# Editing a minibinder against Mahella tRNA-specific adenosine deaminase

The target was the tRNA-specific adenosine deaminase from Mahella.

Target sequence: MSDKIDRLYKFMSEAIKEAELAAAEGEVPIGAVVAKGDEIIGRGHNQVEGLHDATAHAEMLAIRQAMAAINDWRLDGCELYTTLEPCAMCTGAMMLCRIEQLIYGAPDLKWGCAGTLYNLPRDRRFDRNIEIIAGIGEQRCEEMLKKFFENRRNDN

Starting binder: ESRRERDFRRALEIMEEFSRKYGQTPEELESGKLSPRFRNAEPGSPAYRAYQRFKRKYLLVLLLQ

All structures and binding effects described here were predicted by computation, not measured.

## The contact faces of binder helices 1 and 4

The first design made the edit Q52N in helix 4 of the starting binder, which served as the initial reference. With it in place, the target was predicted to be engaged about as well as before. Asparagine keeps glutamine's amide on a shorter arm, and it still rested against target G115, so the extra reach seemed dispensable. Only improvements replaced the reference, so the edit was not carried forward.

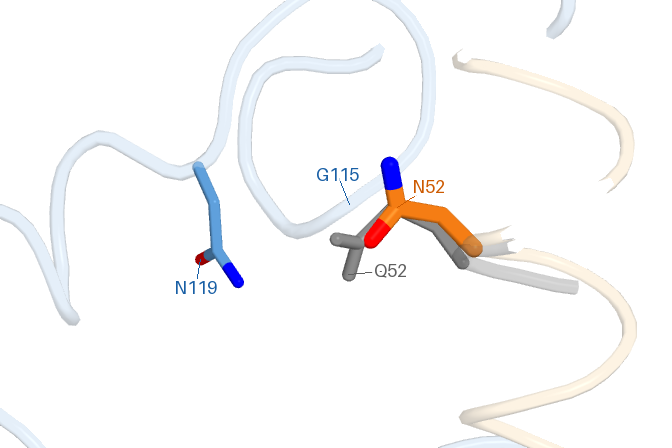
Q52N near target G115 and N119, with the old side chain in gray, the new one in orange and target residues in blue. Throughout, dashed lines are the polar contacts of just the one model drawn; the text counts only contacts that most of the models share.

The binder with R4E, in helix 1, was a weaker predicted hit than the reference. Glutamate lay against target I5 and Y9 just as arginine had, so no lost contact explained the drop. A plausible cause was the new negative charge near the target's acidic D6.

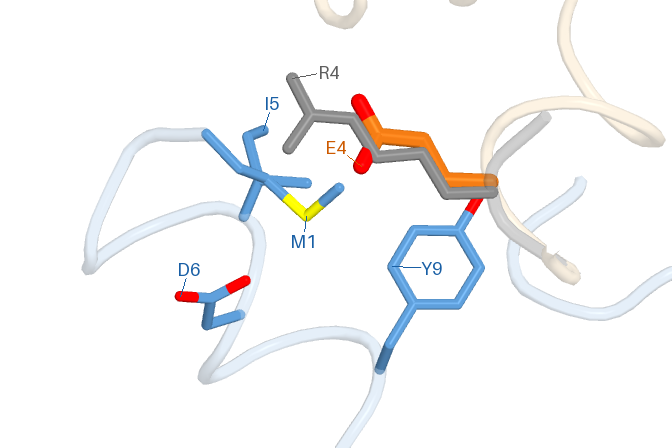
R4E with target M1, I5, D6 and Y9.

R49H/L60V, both in helix 4, was computed to be unfavorable for binding. H49 kept the contact with target T116, but V60 only grazed target A134 and G135, whereas leucine had sat against G135. Binder Q52 and R56 also lost their contacts with target G115 and A134. Helix 1 gained some, with R3 reaching target I16, R6 pairing with target E143 and D7 hydrogen-bonding to the backbone of target Q139. These apparently did not make up for a looser helix 4, though this design could not assign the loss to either edit.

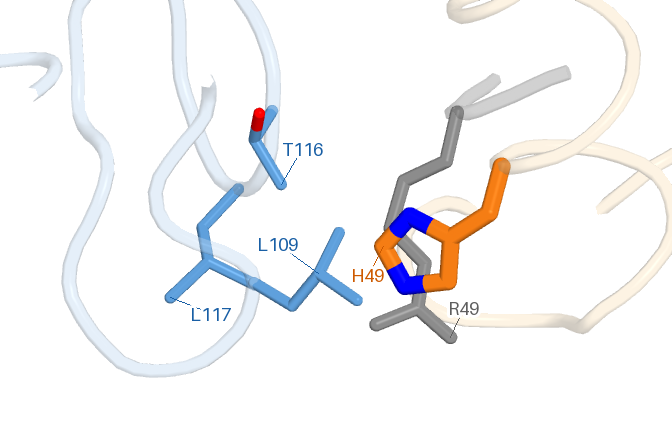
R49H with target L109, T116 and L117.

With Q52L/L63K in helix 4, predicted engagement was far worse than for the reference. The binder could not be placed reliably, leaving no new contacts to read. One edit removed the amide beside target G115, and the other put a charge where leucine had met the hydrophobic target I5. Either could have been responsible.

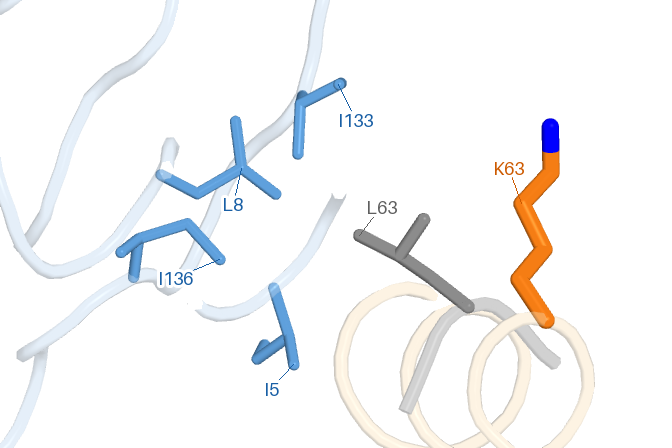
L63K with target I5, L8, I133 and I136.

The binder with G44A/L64F was a weaker modelled hit than the reference. In the loop before helix 4, G44 had formed a backbone-to-backbone hydrogen bond with target L117, whereas A44 made no lasting contact. Glycine allows backbone shapes that other residues resist, which may have mattered here. On helix 4, F64 kept target I5 and added Y9. Binder R3 also met target R140, while binder R4 and R6 formed salt bridges to target D6 and E143. The lost backbone bond was a reasonable suspect, but the edits were not separated.

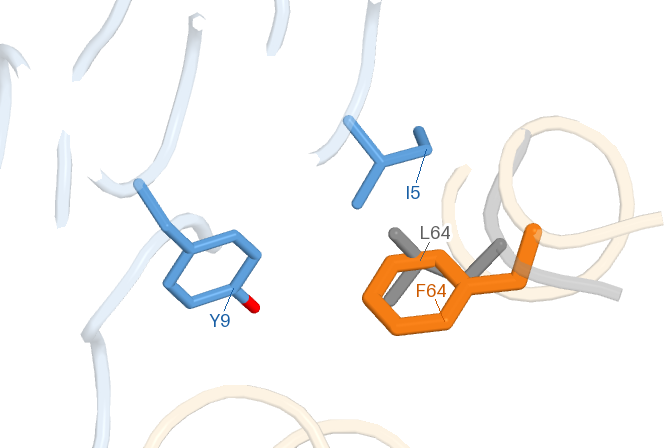
L64F with target I5 and Y9.

D7Y/R56D was predicted to be strongly unfavorable, and no dependable bound arrangement emerged. In the reference, D7 on helix 1 lay against target Y9 and hydrogen-bonded both to it and to the backbone of target G137 and E138. A bulky tyrosine would struggle to reproduce that compact network. However, R56 on helix 4, which had touched target A134, changed at the same time, so this design alone could not locate the damage.

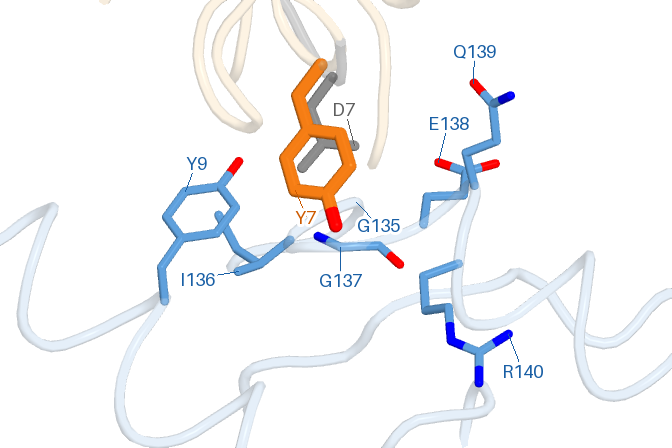
D7Y laid onto the reference pose, with target Y9, G135, I136, G137, E138, Q139 and R140.

## The middle of helix 4 and the margins of the interface

With L59K in helix 4, the target was engaged about as well in the prediction as by the reference. Leucine had made no lasting contact, and lysine merely brushed target I132, while binder Q52 lost its contact with target G115. The position accepted a charge without evident benefit in this setting.

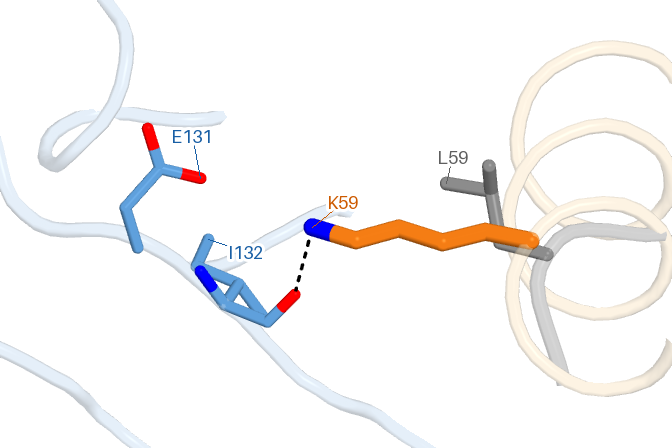
L59K with target E131 and I132.

The binder with R56A was a far weaker predicted hit than the reference. Arginine had rested on target A134, and the alanine version had no trustworthy placement. This single edit showed that position 56 mattered more than its modest contact suggested, perhaps because the site needed a polar or charged group.

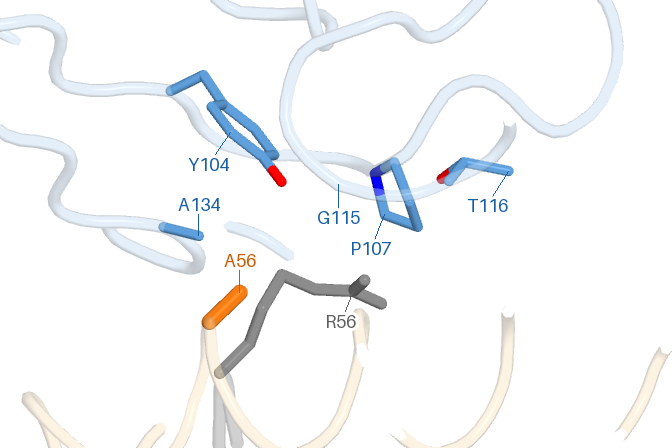
R56A laid onto the reference pose, with target Y104, P107, G115, T116 and A134.

S35R had essentially no computed effect on binding. Neither serine nor arginine at this loop position made steady contact with the target, which probably explained why so large a change in size and charge was tolerated.

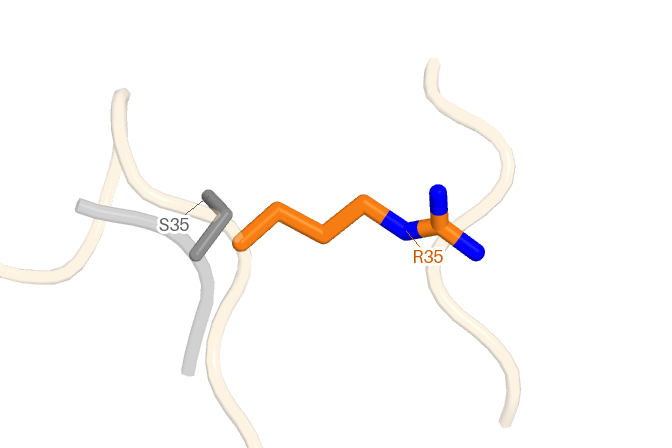
S35R, with no target residue close enough to be drawn.

With R49Y in helix 4, predicted engagement stayed about level with the reference. The ring preserved arginine's contact with target T116 and extended to L117, while binder Q52 slipped off target G115. The positive charge at position 49 therefore appeared unnecessary, and the added contact brought no net gain.

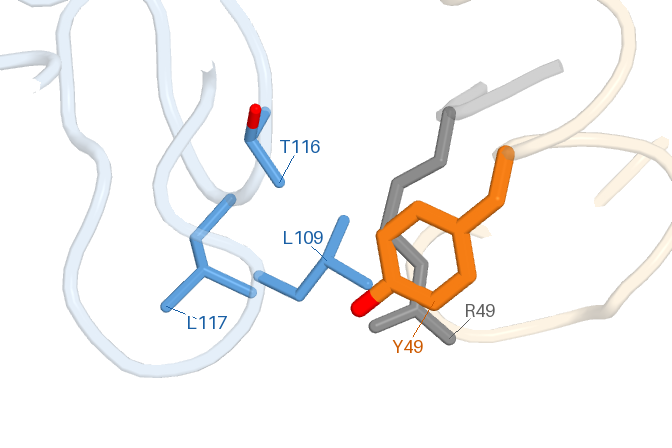
R49Y with target L109, T116 and L117.

The binder with R4L was a comparable predicted hit to the reference. Leucine on helix 1 stayed against target Y9 but no longer reached I5. Together with R4E, this suggested that position 4 could give up its positive charge, and that acquiring a negative one was what had hurt.

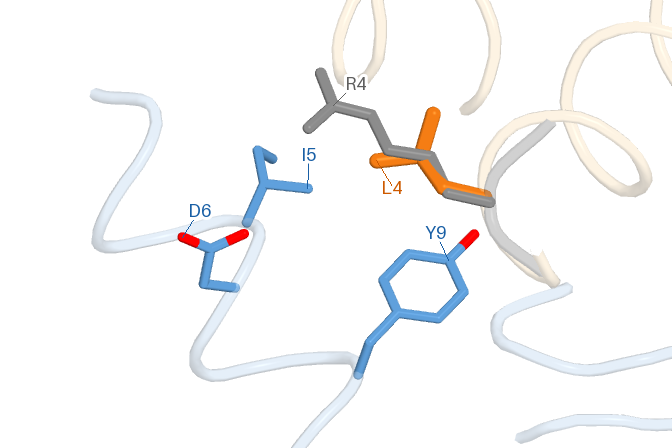
R4L with target I5, D6 and Y9.

L60V on its own was computed to be strongly unfavorable. Valine still touched target G135, and binder R3 gained a contact with target I16, so the contacts did not explain the loss. Valine is shorter and, being branched at its beta carbon, less suited to a helix. Leucine may have fitted better over the backbone left exposed by a glycine. The result also made L60V a likely contributor to the milder decline of R49H/L60V.

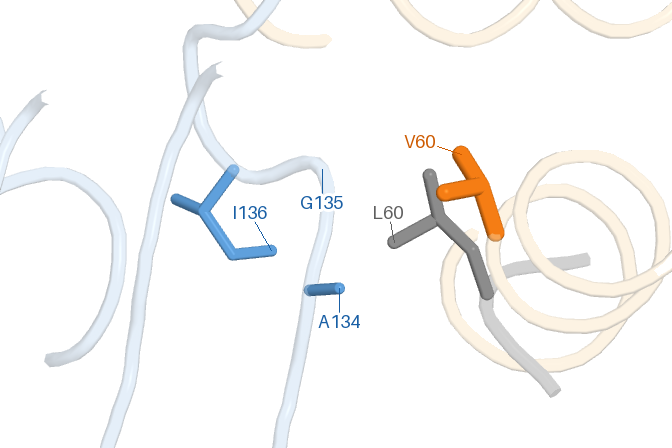
L60V with target A134, G135 and I136.

With R56V in place, the target was predicted to be engaged far worse than by the reference. As with alanine, the arginine that had met target A134 was gone and no reliable complex resulted. A little more hydrophobic bulk was no remedy, consistent with a preference for polarity here.

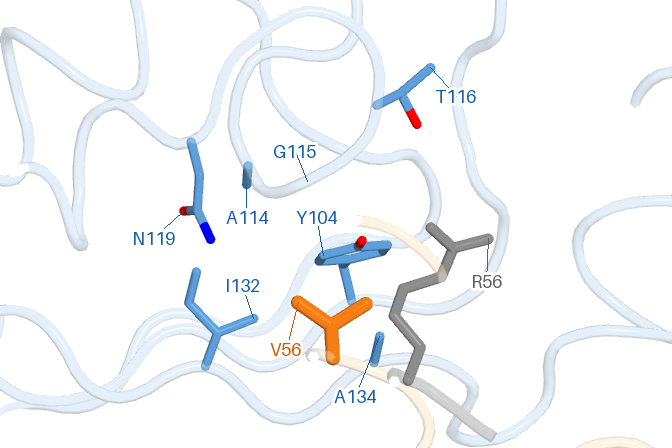
R56V with target Y104, A114, G115, T116, N119, I132 and A134.

## Along the target's G115 loop and neighboring strand

The binder with Q52T was a far weaker modelled hit than the reference, and its position on the target was uncertain. Glutamine and asparagine had both been acceptable against target G115, whereas threonine lacks their amide and branches close to the helix backbone. A need for the amide would also fit Q52L/L63K, although that design carried a second edit.

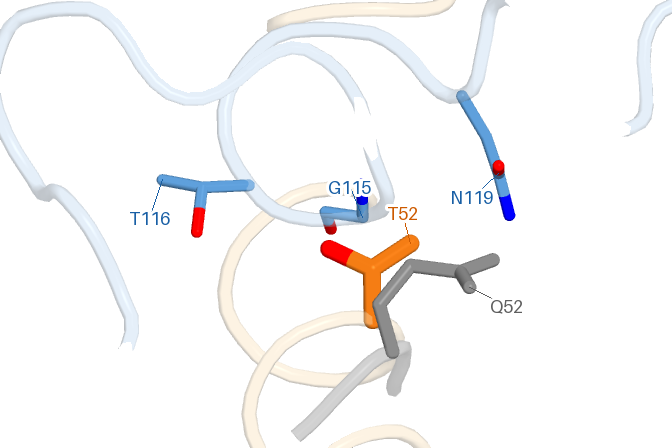
Q52T laid onto the reference pose, with target G115, T116 and N119.

With Y48W/R49A in helix 4, predicted engagement roughly matched the reference, still the starting binder. Both original residues had leaned on target T116. Afterward, W48 hydrogen-bonded to that residue's backbone and A49 had no stable contact. Either the new bond offset the lost packing, or R49 had contributed little.

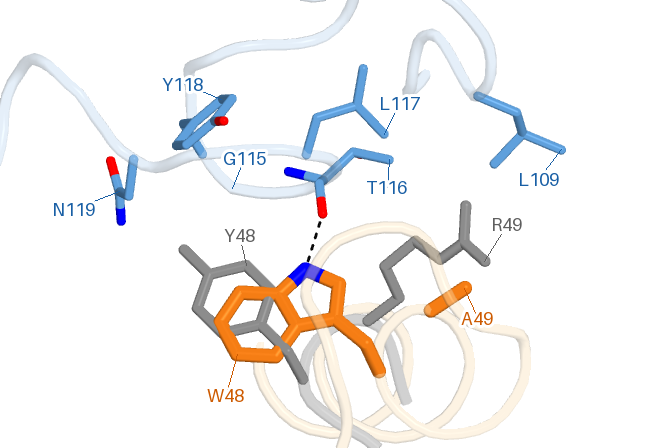
Y48W/R49A with target L109, G115, T116, L117, Y118 and N119.

R56D alone was predicted to be favorable, and this design became the new reference. Aspartate kept the contact with target A134, and the gains appeared elsewhere along helix 4. Q52 hydrogen-bonded to target N119, R53 formed a salt bridge with target E138, and L63 reached target I133. A shorter side chain that was still charged may have let the helix settle better, which alanine and valine had not achieved. In hindsight, D7Y was the likely problem in D7Y/R56D.

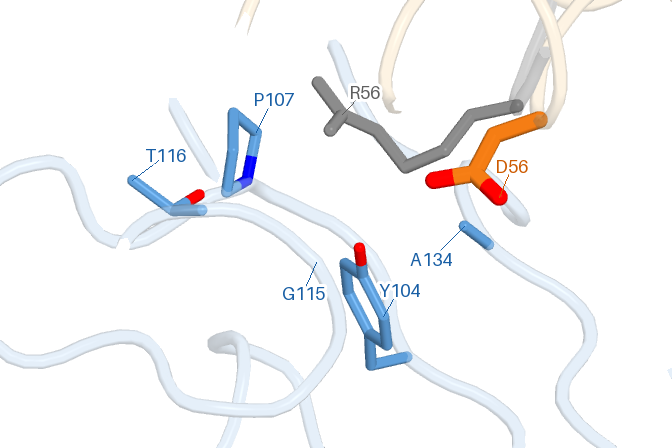
R56D with target Y104, P107, G115, T116 and A134.

The binder with G44Y/R53K added was a far weaker predicted hit than this reference. Y44 lay against target Y118 and hydrogen-bonded to target D123, but the backbone bond to target L117 disappeared. So did the contacts of binder P43 with target Y118 and binder R49 with target T116. K53, though still positive, did not keep the salt bridge to target E138. The loop may have been displaced, but each edit removed an interaction and neither could be blamed alone.

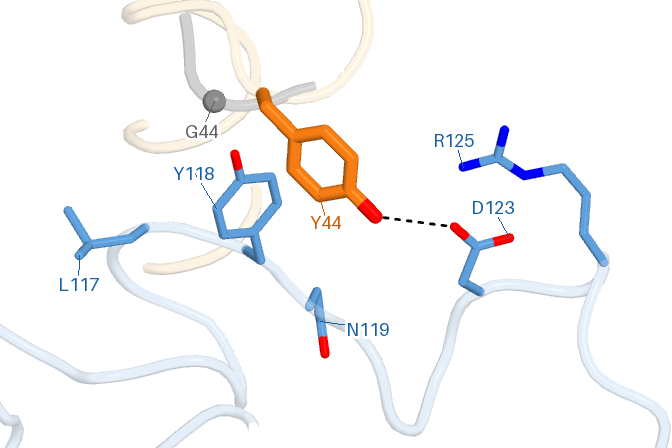
G44Y with target L117, Y118, N119, D123 and R125, the old binder laid onto the new pose.

Q52N/L59K was computed to be favorable, and both edits joined R56D in the reference. N52 stayed against target G115 and exchanged glutamine's hydrogen bond to target N119 for one to the G115 backbone. Where L59 had made no lasting contact, K59 formed a salt bridge with target E131 and a hydrogen bond to the backbone of target I132. Each edit had been neutral in the starting binder, so the benefit presumably depended on their pairing, on a helix reseated by D56, or on both.

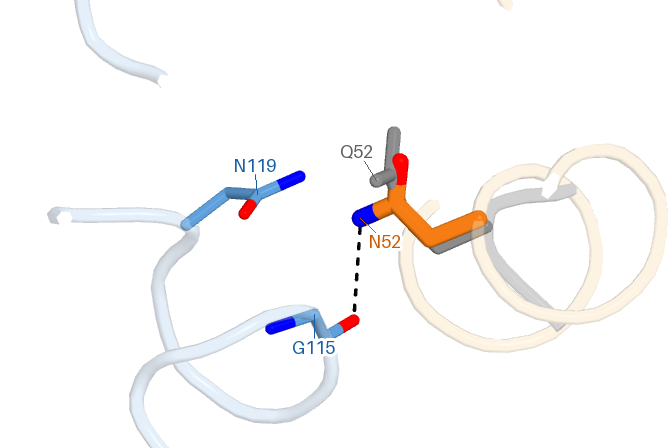
Q52N with target G115 and N119.

With R53K/K57N in helix 4, the target was predicted to be engaged worse than by the updated reference. R53 and K57 had each formed a salt bridge with target E138, and neither replacement held a steady contact. Binder L64 gained a contact with target Y9, apparently too little to compensate. Losing the charge pairing was the likely cause, although each edit's share was unknown.

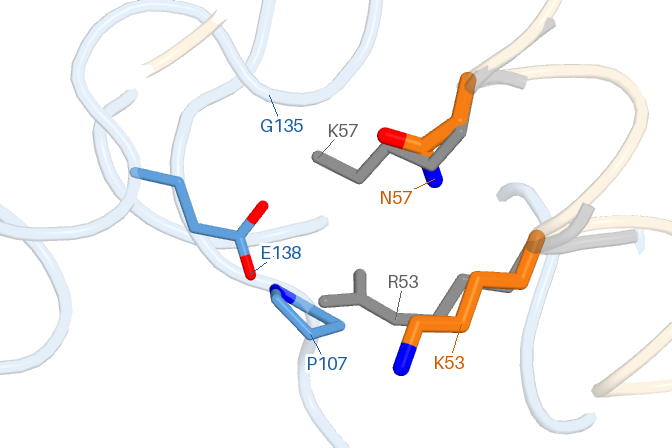
R53K/K57N with target P107, G135 and E138.

## The whole interface

The best design carried Q52N/R56D/L59K. Its predicted binding was far better than that of the starting binder, and its interface was modelled with confidence.

Final binder: ESRRERDFRRALEIMEEFSRKYGQTPEELESGKLSPRFRNAEPGSPAYRAYNRFKDKYKLVLLLQ

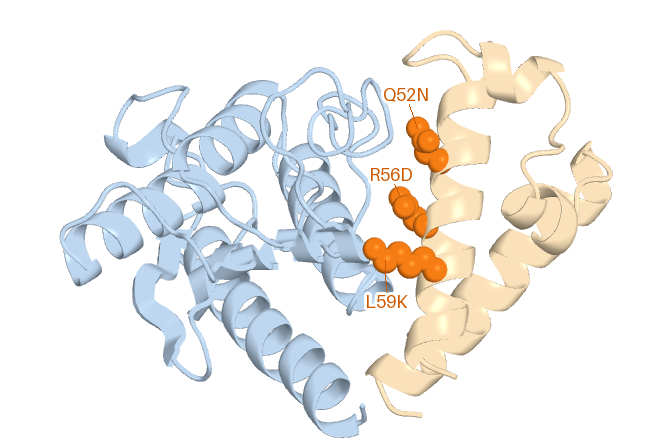
The whole final complex, with the target in pale blue, the binder in pale orange and side chains that differ from the start as orange spheres.

The predictions favored a helix 4 with well-placed polar groups. That meant an amide at position 52 against target G115, and aspartate at 56, which in the final model touched target A134 and formed a salt bridge with target R122. They also favored positive residues facing the target's acids, with K59 opposite target E131, and R53 and K57 opposite target E138. Lysine at 53 lost that bridge in both designs containing it. Farther along, leucine was preferred at 60 over target G135, while binder L63 and L64 covered target I5, with L63 also reaching I133.

Outside that helix, the favored design kept the small, acidic D7 bonded to target Y9 and the G137 backbone. It also kept P43 and G44 against target Y118 and L117, though the evidence for positions 7 and 44 came only from paired edits, and P43 was never varied. Binder positions 35 and 49 appeared more permissive, and position 4 accepted leucine.

The predictions argued against glutamate at binder position 4, threonine at 52, small nonpolar residues at 56 and valine at 60. Less directly, they discouraged a bulky ring at 7, replacing glycine at 44, and giving up the salt bridges to target E138.